Side-chain swaps in a minibinder against an ArsR/SmtB family transcription factor

The binder covered a largely helical surface of its target, an ArsR/SmtB family transcription factor from Bacteroidota, where hydrophobic side chains lay alongside a short loop and several charged residues. The 63-residue minibinder met this surface with two helices and the loop between them. All structures and binding outcomes described here were computed, not measured.

Target sequence: MESIAAVLALAGNEVRLKMLFLLLDQQQLCVCDLADVLQMNVSAISQHLRKLKDGGVVQARKVGQTVFYTLTPALRPLVEPLLASVSIPLTASVS

Starting binder sequence: SILRKFFKENSKYFKKIHKFIVITLKRYGIEVDDEDVDEDEIDEEDEALRQFLKRYIRRLLNA

Predicted complex (target, then binder):
């Protein structure tokens, strides 16, 4: 795990905060789902995912032809309070 | 979708959280890649969020 300061620095970006919120809520997502929900192109999302992965904040897992990303489980308790003031209406999901 | 509408309607909360994280990290000398935040607009609701994040981040960095 990267240092706590490094993790917090990665969370100091609006797009990455939105991505972290989604990964807390949805458990796992591919690049296409993130791009669709956040209305950004895949290239931009991939660049942010690269930074998060290199910092140990997210993990990539290949399932068939698709790469899914999850929030590193040990970091969920660190990230959740940063975003506690934000809530989603009941049971929203990305299919 | 519900998630797209959610982000459209709540984007300012994500902007505020981002702002207060960056401001707090700067006080600790920690560099972030997007440091251009506006510190001028704070109301009563913002102050509670700012103090929470300041305390929380300090606790994490001092642990």
């Amino acid at each position: 795990m990267e240092s706590i300061a490094a993790v917090l620095a990665l969370a100091g970006n609006e797009v990455r905060l939105k991505m972290l919120f989604l990964l807390l809520d949805q458990q796992q997502l591919c690049v296409c789902d993130l791009a669709d929900v956040l209305q950004m192109n895949v290239s931009a999302i991939s660049q942010h995912l690269r930074k998060l992965k290199d910092g140990g904040v997210v993990q990539a897992r290949k399932v068939g032809q698709t790469v899914f990303y999850t929030l590193t489980p040990a970091l969920r308790p660190l990230v959740e309070p940063l975003l506690a003031s934000v809530s989603i209406p009941l049971t929203a999901s990305v299919s | 979708s519900i998630l797209r509408k959610f982000f459209k309607e709540n984007s300012k909360y994500f902007k505020k959280i981002h702002k207060f994280i960056v401001i707090t990290l700067k006080r600790y000398g920690i560099e972030v890649d997007d440091e251009d935040v506006d510190e001028d607009e704070i109301d009563e609701e913002d102050e509670a969020l700012r103090q929470f994040l300041k305390r929380y981040i300090r606790r994490l960095l001092n642990a």

Each trial made swaps in the current lead, initially the starting binder, and was compared with it.

1. F14V and I17M changed the binder's first helix, where Phe14 had touched target Leu17, Lys18, Phe21, Leu83 and Val86, and Ile17 had touched target Leu17 and Leu83. The variant was predicted to perform worse than the current lead and was dropped. Binder Val14 kept only target Lys18, while Met17 met target Leu17, Phe21 and Leu82. Methionine probably could not make up for the broad coverage of the lost ring.

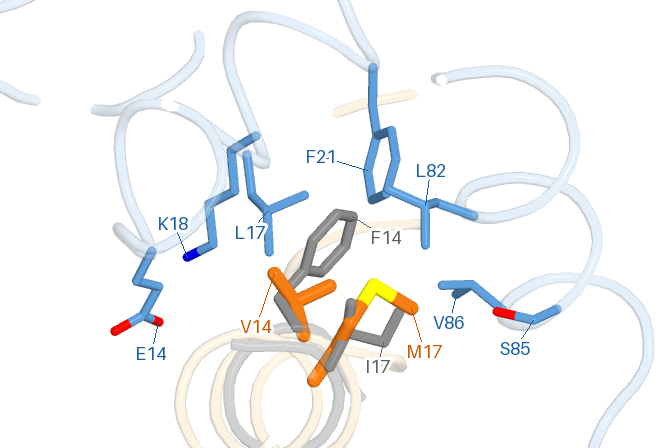
F14V and I17M near target Leu17, Lys18, Phe21 and Leu82, with old side chains gray, new ones orange and target residues blue. Only one of the repeated predictions is pictured each time, with dashes for its possible hydrogen bonds; the text goes by what most predictions agree on, which may be fewer bonds.

2. F7L and I17V shortened binder Phe7, which had rested on target Lys18, Phe21, Leu22, Val37 and Leu38, and Ile17, beside target Leu17 and Leu83. Following these swaps, the modelled complex was about equally stable, and the lead stood. Binder Leu7 retained target Lys18 and Leu22, and Val17 retained target Leu17. Smaller hydrophobic groups apparently sufficed at both positions.

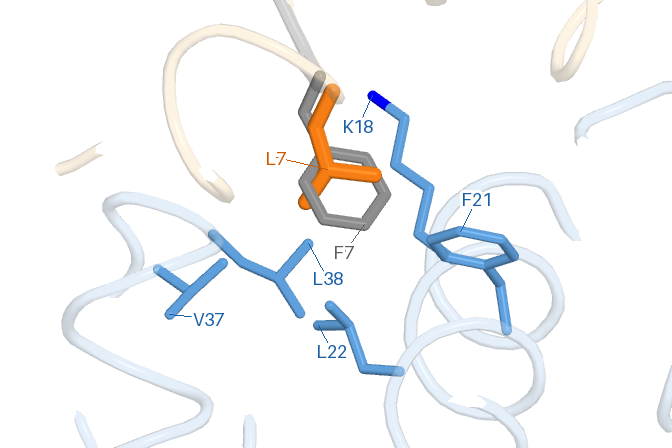
F7L among target Lys18, Phe21, Leu22, Val37 and Leu38.

3. L3P replaced a leucine against target Leu22 and Val37, and H18W a histidine that lay along target Gly12 to Glu14, hydrogen-bonded to the glycine's backbone. Binding was predicted to be compromised, so neither was kept. Binder Pro3 made no lasting contact, whereas Trp18 preserved the hydrogen bond and added target Leu17. Binder Arg4 lost its bond to the target Asp36 backbone, suggesting that proline disturbed its neighbor, although tryptophan's bulk may also have mattered.

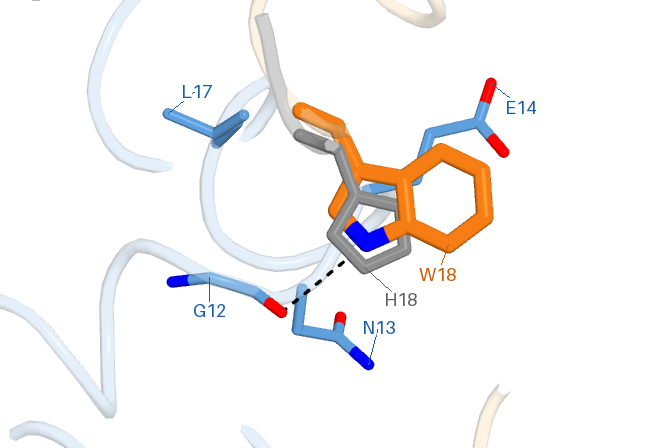
H18W beside target Gly12, Asn13, Glu14 and Leu17.

4. L3I, F52V and L61F altered residues that had touched, respectively, target Leu22 and Val37, Pro81, and Ala5 and Leu8. Carrying them, the modelled complex appeared far less stable than the current lead, and the variant was discarded. It could not be placed reliably on the target, so contacts offered no explanation.

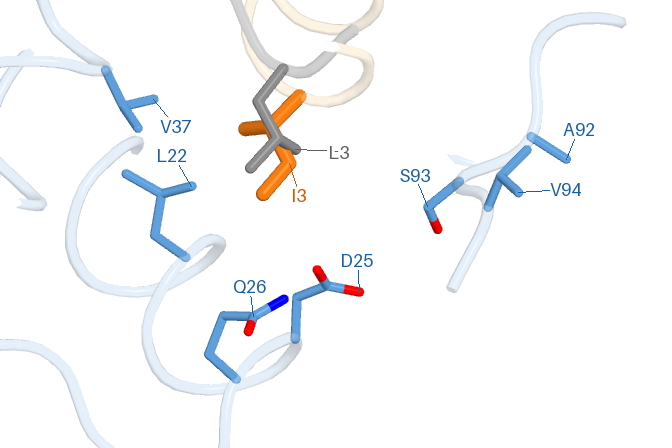
L3I near target Leu22, Asp25, Gln26 and Val37.

5. F6L, Y56R and L61R spanned both binder helices. Phe6 had contacted target Phe21, Val86 and Ile88, and Leu61 target Ala5 and Leu8. Tyr56 had covered target Pro81 and Leu82 while hydrogen-bonding to the backbone of Pro77 and Leu78. The variant performed far worse in the prediction and was set aside. No dependable binding geometry emerged, perhaps because the arginines brought charge to a hydrophobic patch.

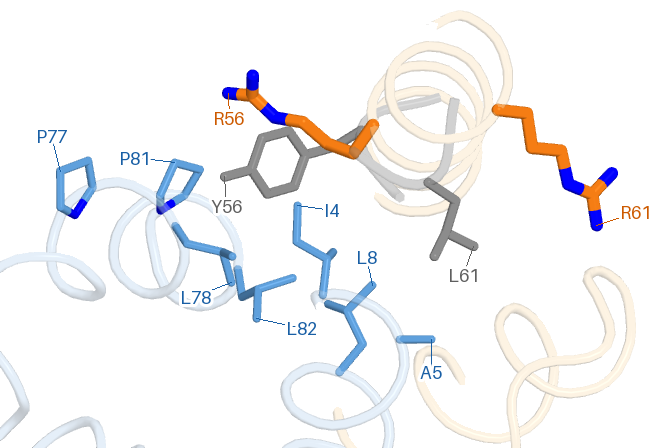
Y56R and L61R overlaid on the earlier design's pose, near target Ala5, Leu8, Leu78 and Pro81.

6. L3K and F6A replaced binder Leu3, against target Leu22 and Val37, and Phe6, against target Phe21, Val86 and Ile88, while Y13M replaced a tyrosine that only grazed target Val86. Afterwards, predicted stability was about the same, and the lead was retained. Binder Lys3 formed a salt bridge with target Asp25, Ala6 kept target Ile88, and Met13 reached target Ser85 and Val86. The new contacts may have offset the lost packing.

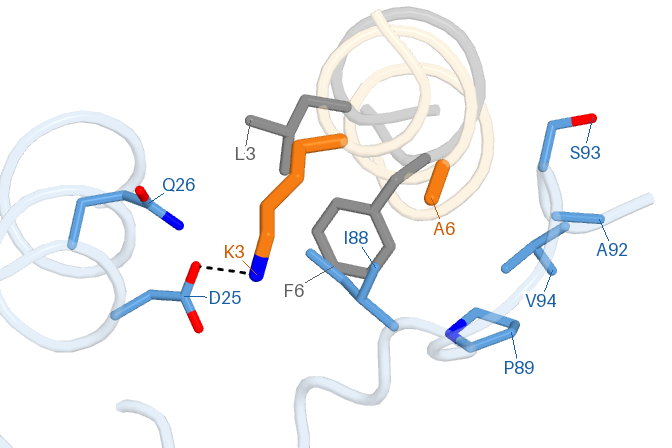
L3K and F6A with target Asp25, Gln26 and Ile88.

7. R4Y, F14R and L60K were combined. Binder Arg4 had formed a salt bridge and a backbone hydrogen bond with target Asp36, Phe14 had occupied the patch around target Leu17 and Phe21, and Leu60 had touched target Leu8 and Leu78. Binding was expected to be severely compromised, and the swaps were abandoned. The binder's position was uncertain. Losing the salt bridge and placing charges at hydrophobic sites were both plausible causes.

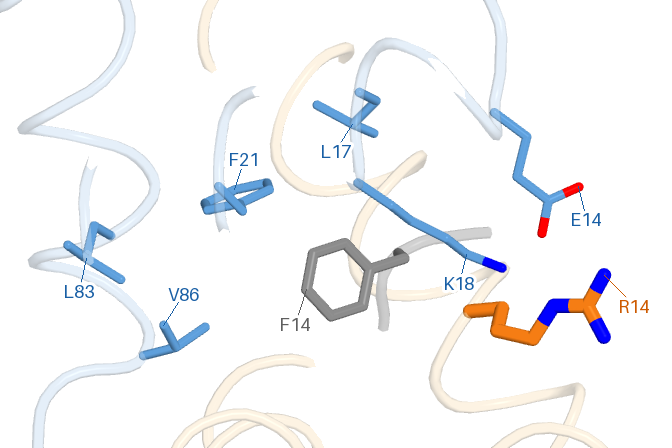
F14R near target Leu17, Lys18, Phe21, Leu83 and Val86.

8. I2P changed a residue with no persistent target contact, and H18S the histidine along target Gly12 to Glu14. With both, the modelled complex appeared more stable, and this variant became the current lead. Binder Ser18 touched only target Asn13 and lacked the histidine's hydrogen bond, but binder Ile21 gained target Ala11 and Gly12, and Leu25 gained target Ala9. A smaller side chain may have let the helix settle closer, though a contribution from proline could not be excluded.

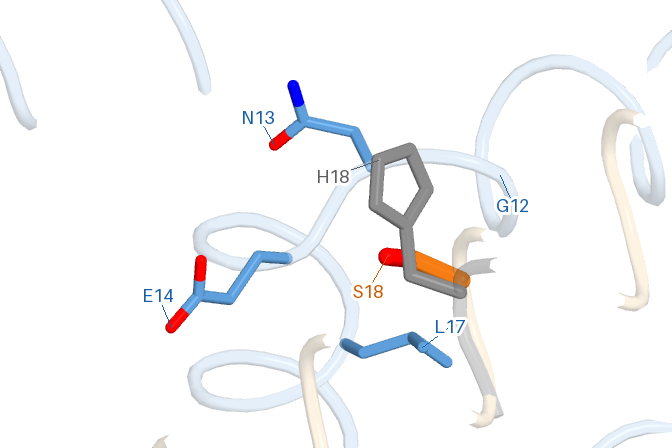
H18S beside target Gly12, Asn13, Glu14 and Leu17.

9. F14Q removed the ring lying against target Leu17, Phe21 and their neighbors, and D33Y removed a binder loop aspartate salt-bridged to target Arg16 and Lys51. The variant was predicted to perform far worse than the current lead and was not kept. It found no well-defined placement, possibly because hydrophobic packing and charge pairing were weakened together.

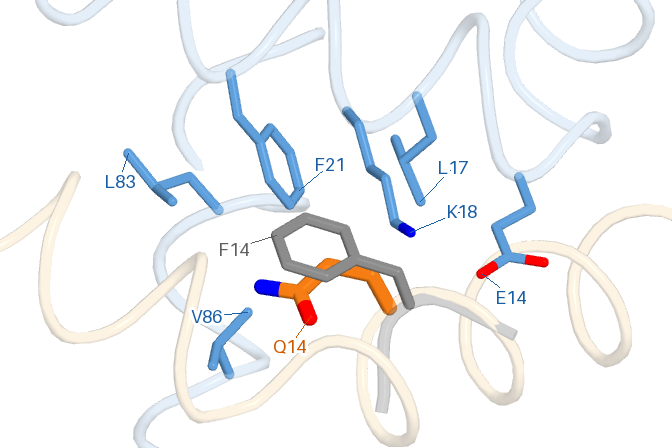
F14Q near target Leu17, Lys18, Phe21, Leu83 and Val86.

10. F7I, Y13R and D34Q were made together. Binder Phe7 had contacted target Lys18, Phe21, Leu22, Val37 and Leu38; Tyr13 had touched target Ser85 and Val86, hydrogen-bonding to the serine; and Asp34 had paired with target Lys51. Following the swaps, the computed complex was more stable, and all three entered the current lead. Binder Ile7 kept target Lys18, Leu22 and Leu38, and Arg13 stayed against target Ser85 and Val86. Binder Gln34 traded the salt bridge for contact with target Asn13 and a hydrogen bond to the Glu14 backbone. This may have seated the binder's loop better, but no swap was tested alone.

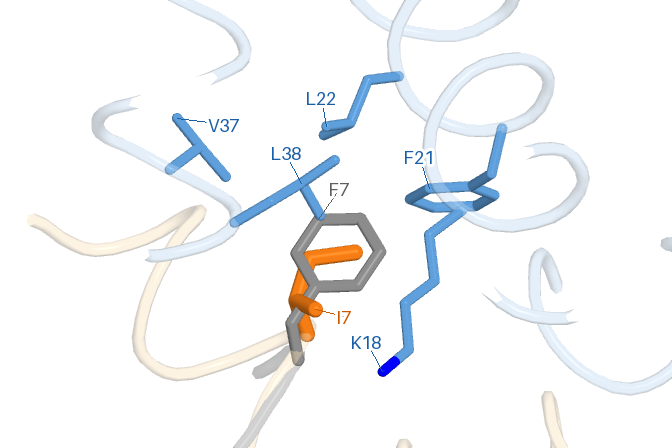
F7I among target Lys18, Phe21, Leu22, Val37 and Leu38.

11. R4V replaced the arginine that bonded to target Asp36 and touched Val37 and Gln39, while L25F enlarged a leucine on target Leu8 and Ala9. Predicted binding was greatly compromised, leaving the lead unchanged. Binder Val4 retained only target Val37. Binder Phe25 added target Ala5, but Ile21 lost target Leu17 and Leu82. Besides the loss of arginine's polar bonds, the larger ring may have lifted the helix from its neighboring contacts.

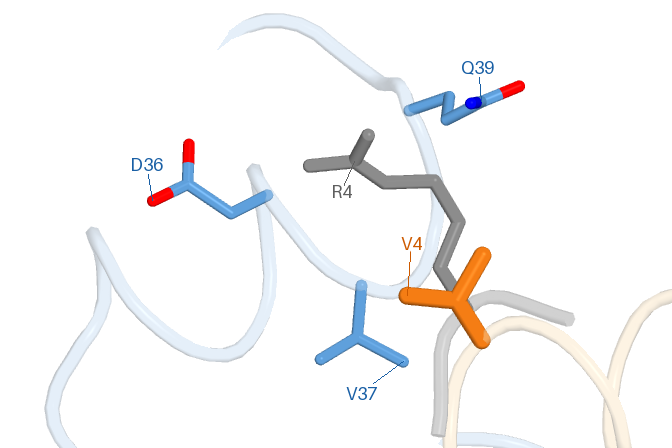
R4V beside target Asp36, Val37 and Gln39.

12. D33E lengthened the aspartate that paired with target Arg16 and Lys51 and hydrogen-bonded to Asn13, and F52Y added a hydroxyl to the ring on target Pro81. Carrying both, the modelled complex appeared about as stable as the current lead, which stayed in place. Binder Glu33 kept the salt bridges but lost the hydrogen bond, while Tyr52 gained one to the target Pro81 backbone. Conserving the charge and the ring seemed sufficient.

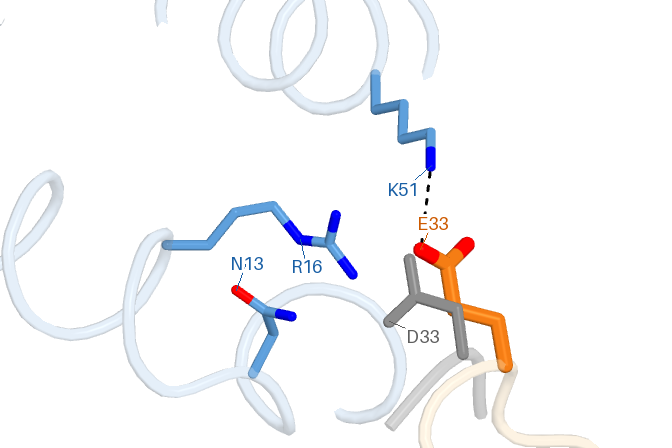
D33E with target Asn13, Arg16 and Lys51.

13. S11G, I17L and I21K ran along the binder's first helix. Ser11 had hydrogen-bonded to target Glu14 and Lys18, Ile17 had touched target Leu17, and Ile21 target Gly12, Leu17 and Leu82. The variant's predicted performance was far worse, and it was dropped. No reliable arrangement of the complex was obtained. A buried lysine or a helix loosened by glycine seemed a likelier cause than the conservative I17L.

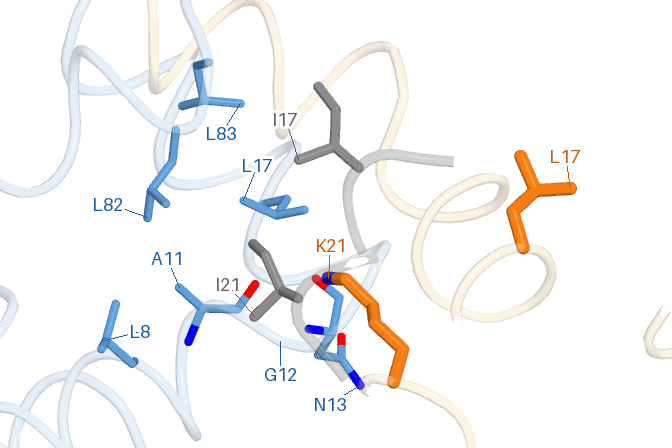
I21K and I17L overlaid on the earlier design's pose, near target Gly12, Leu17, Leu82 and Leu83.

14. R4Y, V22H and L25W put aromatic rings where the binder had bonded to target Asp36, touched Gly12, and rested on Leu8 and Ala9, respectively. The resulting complex was computed to be far less stable, and the lead stood. Binder Tyr4 merely brushed target Val37, His22 stayed on target Gly12, and Trp25 added target Ala5. As in trial 11, binder Phe14 lost target Leu83 and Ile21 lost target Leu17, again suggesting a displaced helix.

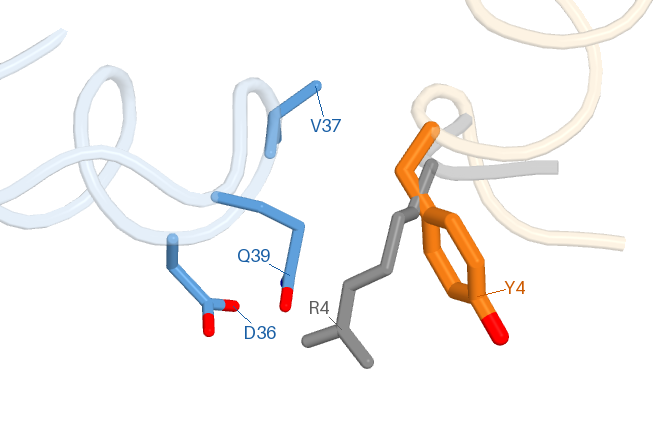
R4Y beside target Asp36, Val37 and Gln39.

15. F14Y added a hydroxyl to the ring among target Leu17, Lys18, Phe21, Leu83 and Val86. It came with L49D, at a leucine scarcely reaching target Ser85, and L60F, at one on target Leu8 and Leu78. Binding was predicted to suffer greatly, and none was retained. Binder Tyr14 lost target Leu83, Asp49 held no regular contact, and Phe60 exchanged target Leu8 for Ile4. Burying a hydroxyl may have been costly, but these modest contact changes did not fully explain the decline.

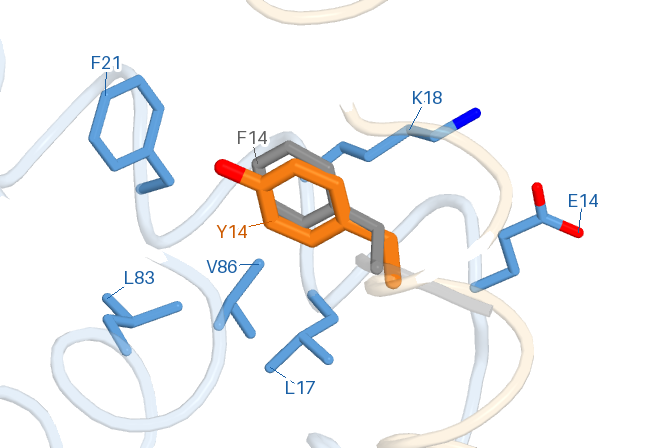
F14Y near target Leu17, Lys18, Phe21, Leu83 and Val86.

16. F6I and F52Y changed the rings on target Phe21 and Val86 and on target Pro81, respectively. With these swaps, the modelled complex appeared about as stable as the current lead, and neither was adopted. Binder Ile6 kept target Phe21, Tyr52 again bonded to the target Pro81 backbone, and Ser11 lost its hydrogen bonds to target Glu14 and Lys18. Together with trial 6, this suggested that binder position 6 did not require a ring.

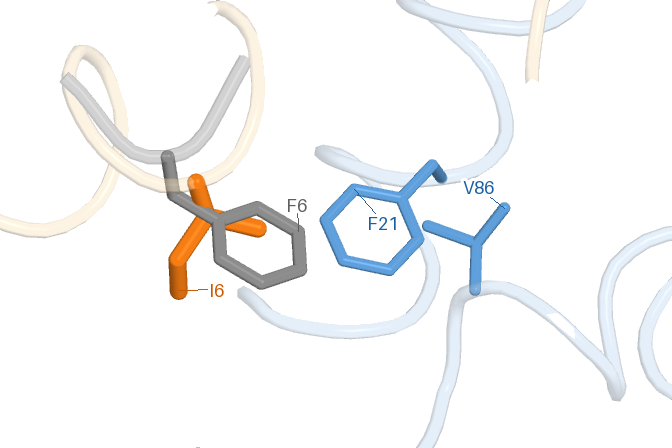
F6I against target Phe21 and Val86.

17. I21Y, L25W and D33F replaced binder Ile21, on target Gly12, Leu17 and Leu82; Leu25, on target Leu8 and Ala9; and Asp33, bonded to target Asn13, Arg16 and Lys51. The variant was predicted to perform far worse and was discarded. Its position on the target was unresolved, though crowding and lost salt bridges were plausible causes.

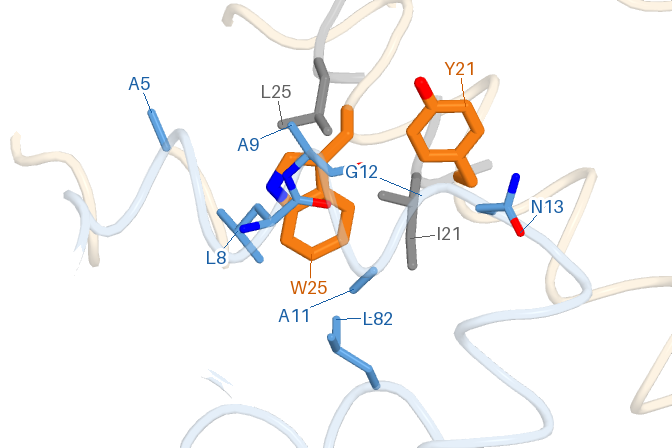
I21Y and L25W overlaid on the earlier design's pose, near target Leu8, Ala9, Gly12 and Leu82.

The best design was that of trial 10, carrying I2P, F7I, Y13R, H18S and D34Q. It was predicted to bind far better than the starting binder, and its interface was modelled with confidence.

Final binder sequence: SPLRKFIKENSKRFKKISKFIVITLKRYGIEVDQEDVDEDEIDEEDEALRQFLKRYIRRLLNA

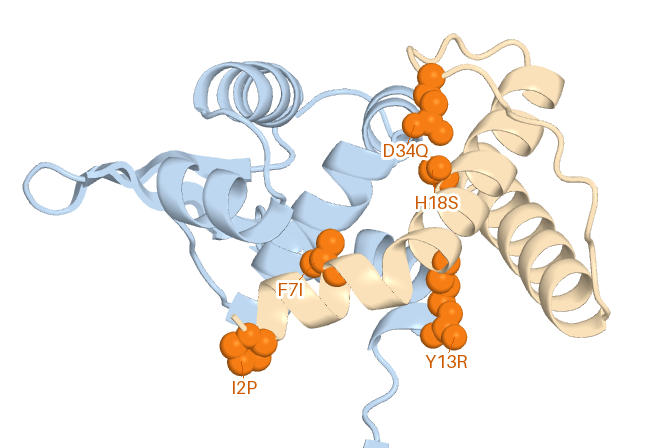
The whole final complex, with the target pale blue, the binder pale orange and side chains that differ from the start as orange spheres.

Overall, the predictions favored a hydrophobic binder face secured by charge pairs, although swaps always came in groups and individual roles remained inferences. At the center were binder Phe14, against target Leu17, Phe21 and Leu83, and the aliphatic Ile21 and Leu25, near target Gly12 and Leu8. On the second helix, binder Tyr56, Leu60 and Leu61 covered target Ala5, Leu8, Leu78 and Leu82. The preferred charges were arginine at binder position 4, facing target Asp36, and either acidic residue at 33, facing target Arg16 and Lys51. Near target Asn13, a small serine at binder position 18 and glutamine at 34 accompanied the predicted gains, while binder positions 6, 7 and 17 tolerated smaller hydrophobic side chains. The predictions disfavored designs that replaced binder Arg4 or Phe14, put aromatic bulk at positions 18, 21, 25 or 33, or introduced charge at the hydrophobic contacts of positions 21, 56, 60 and 61.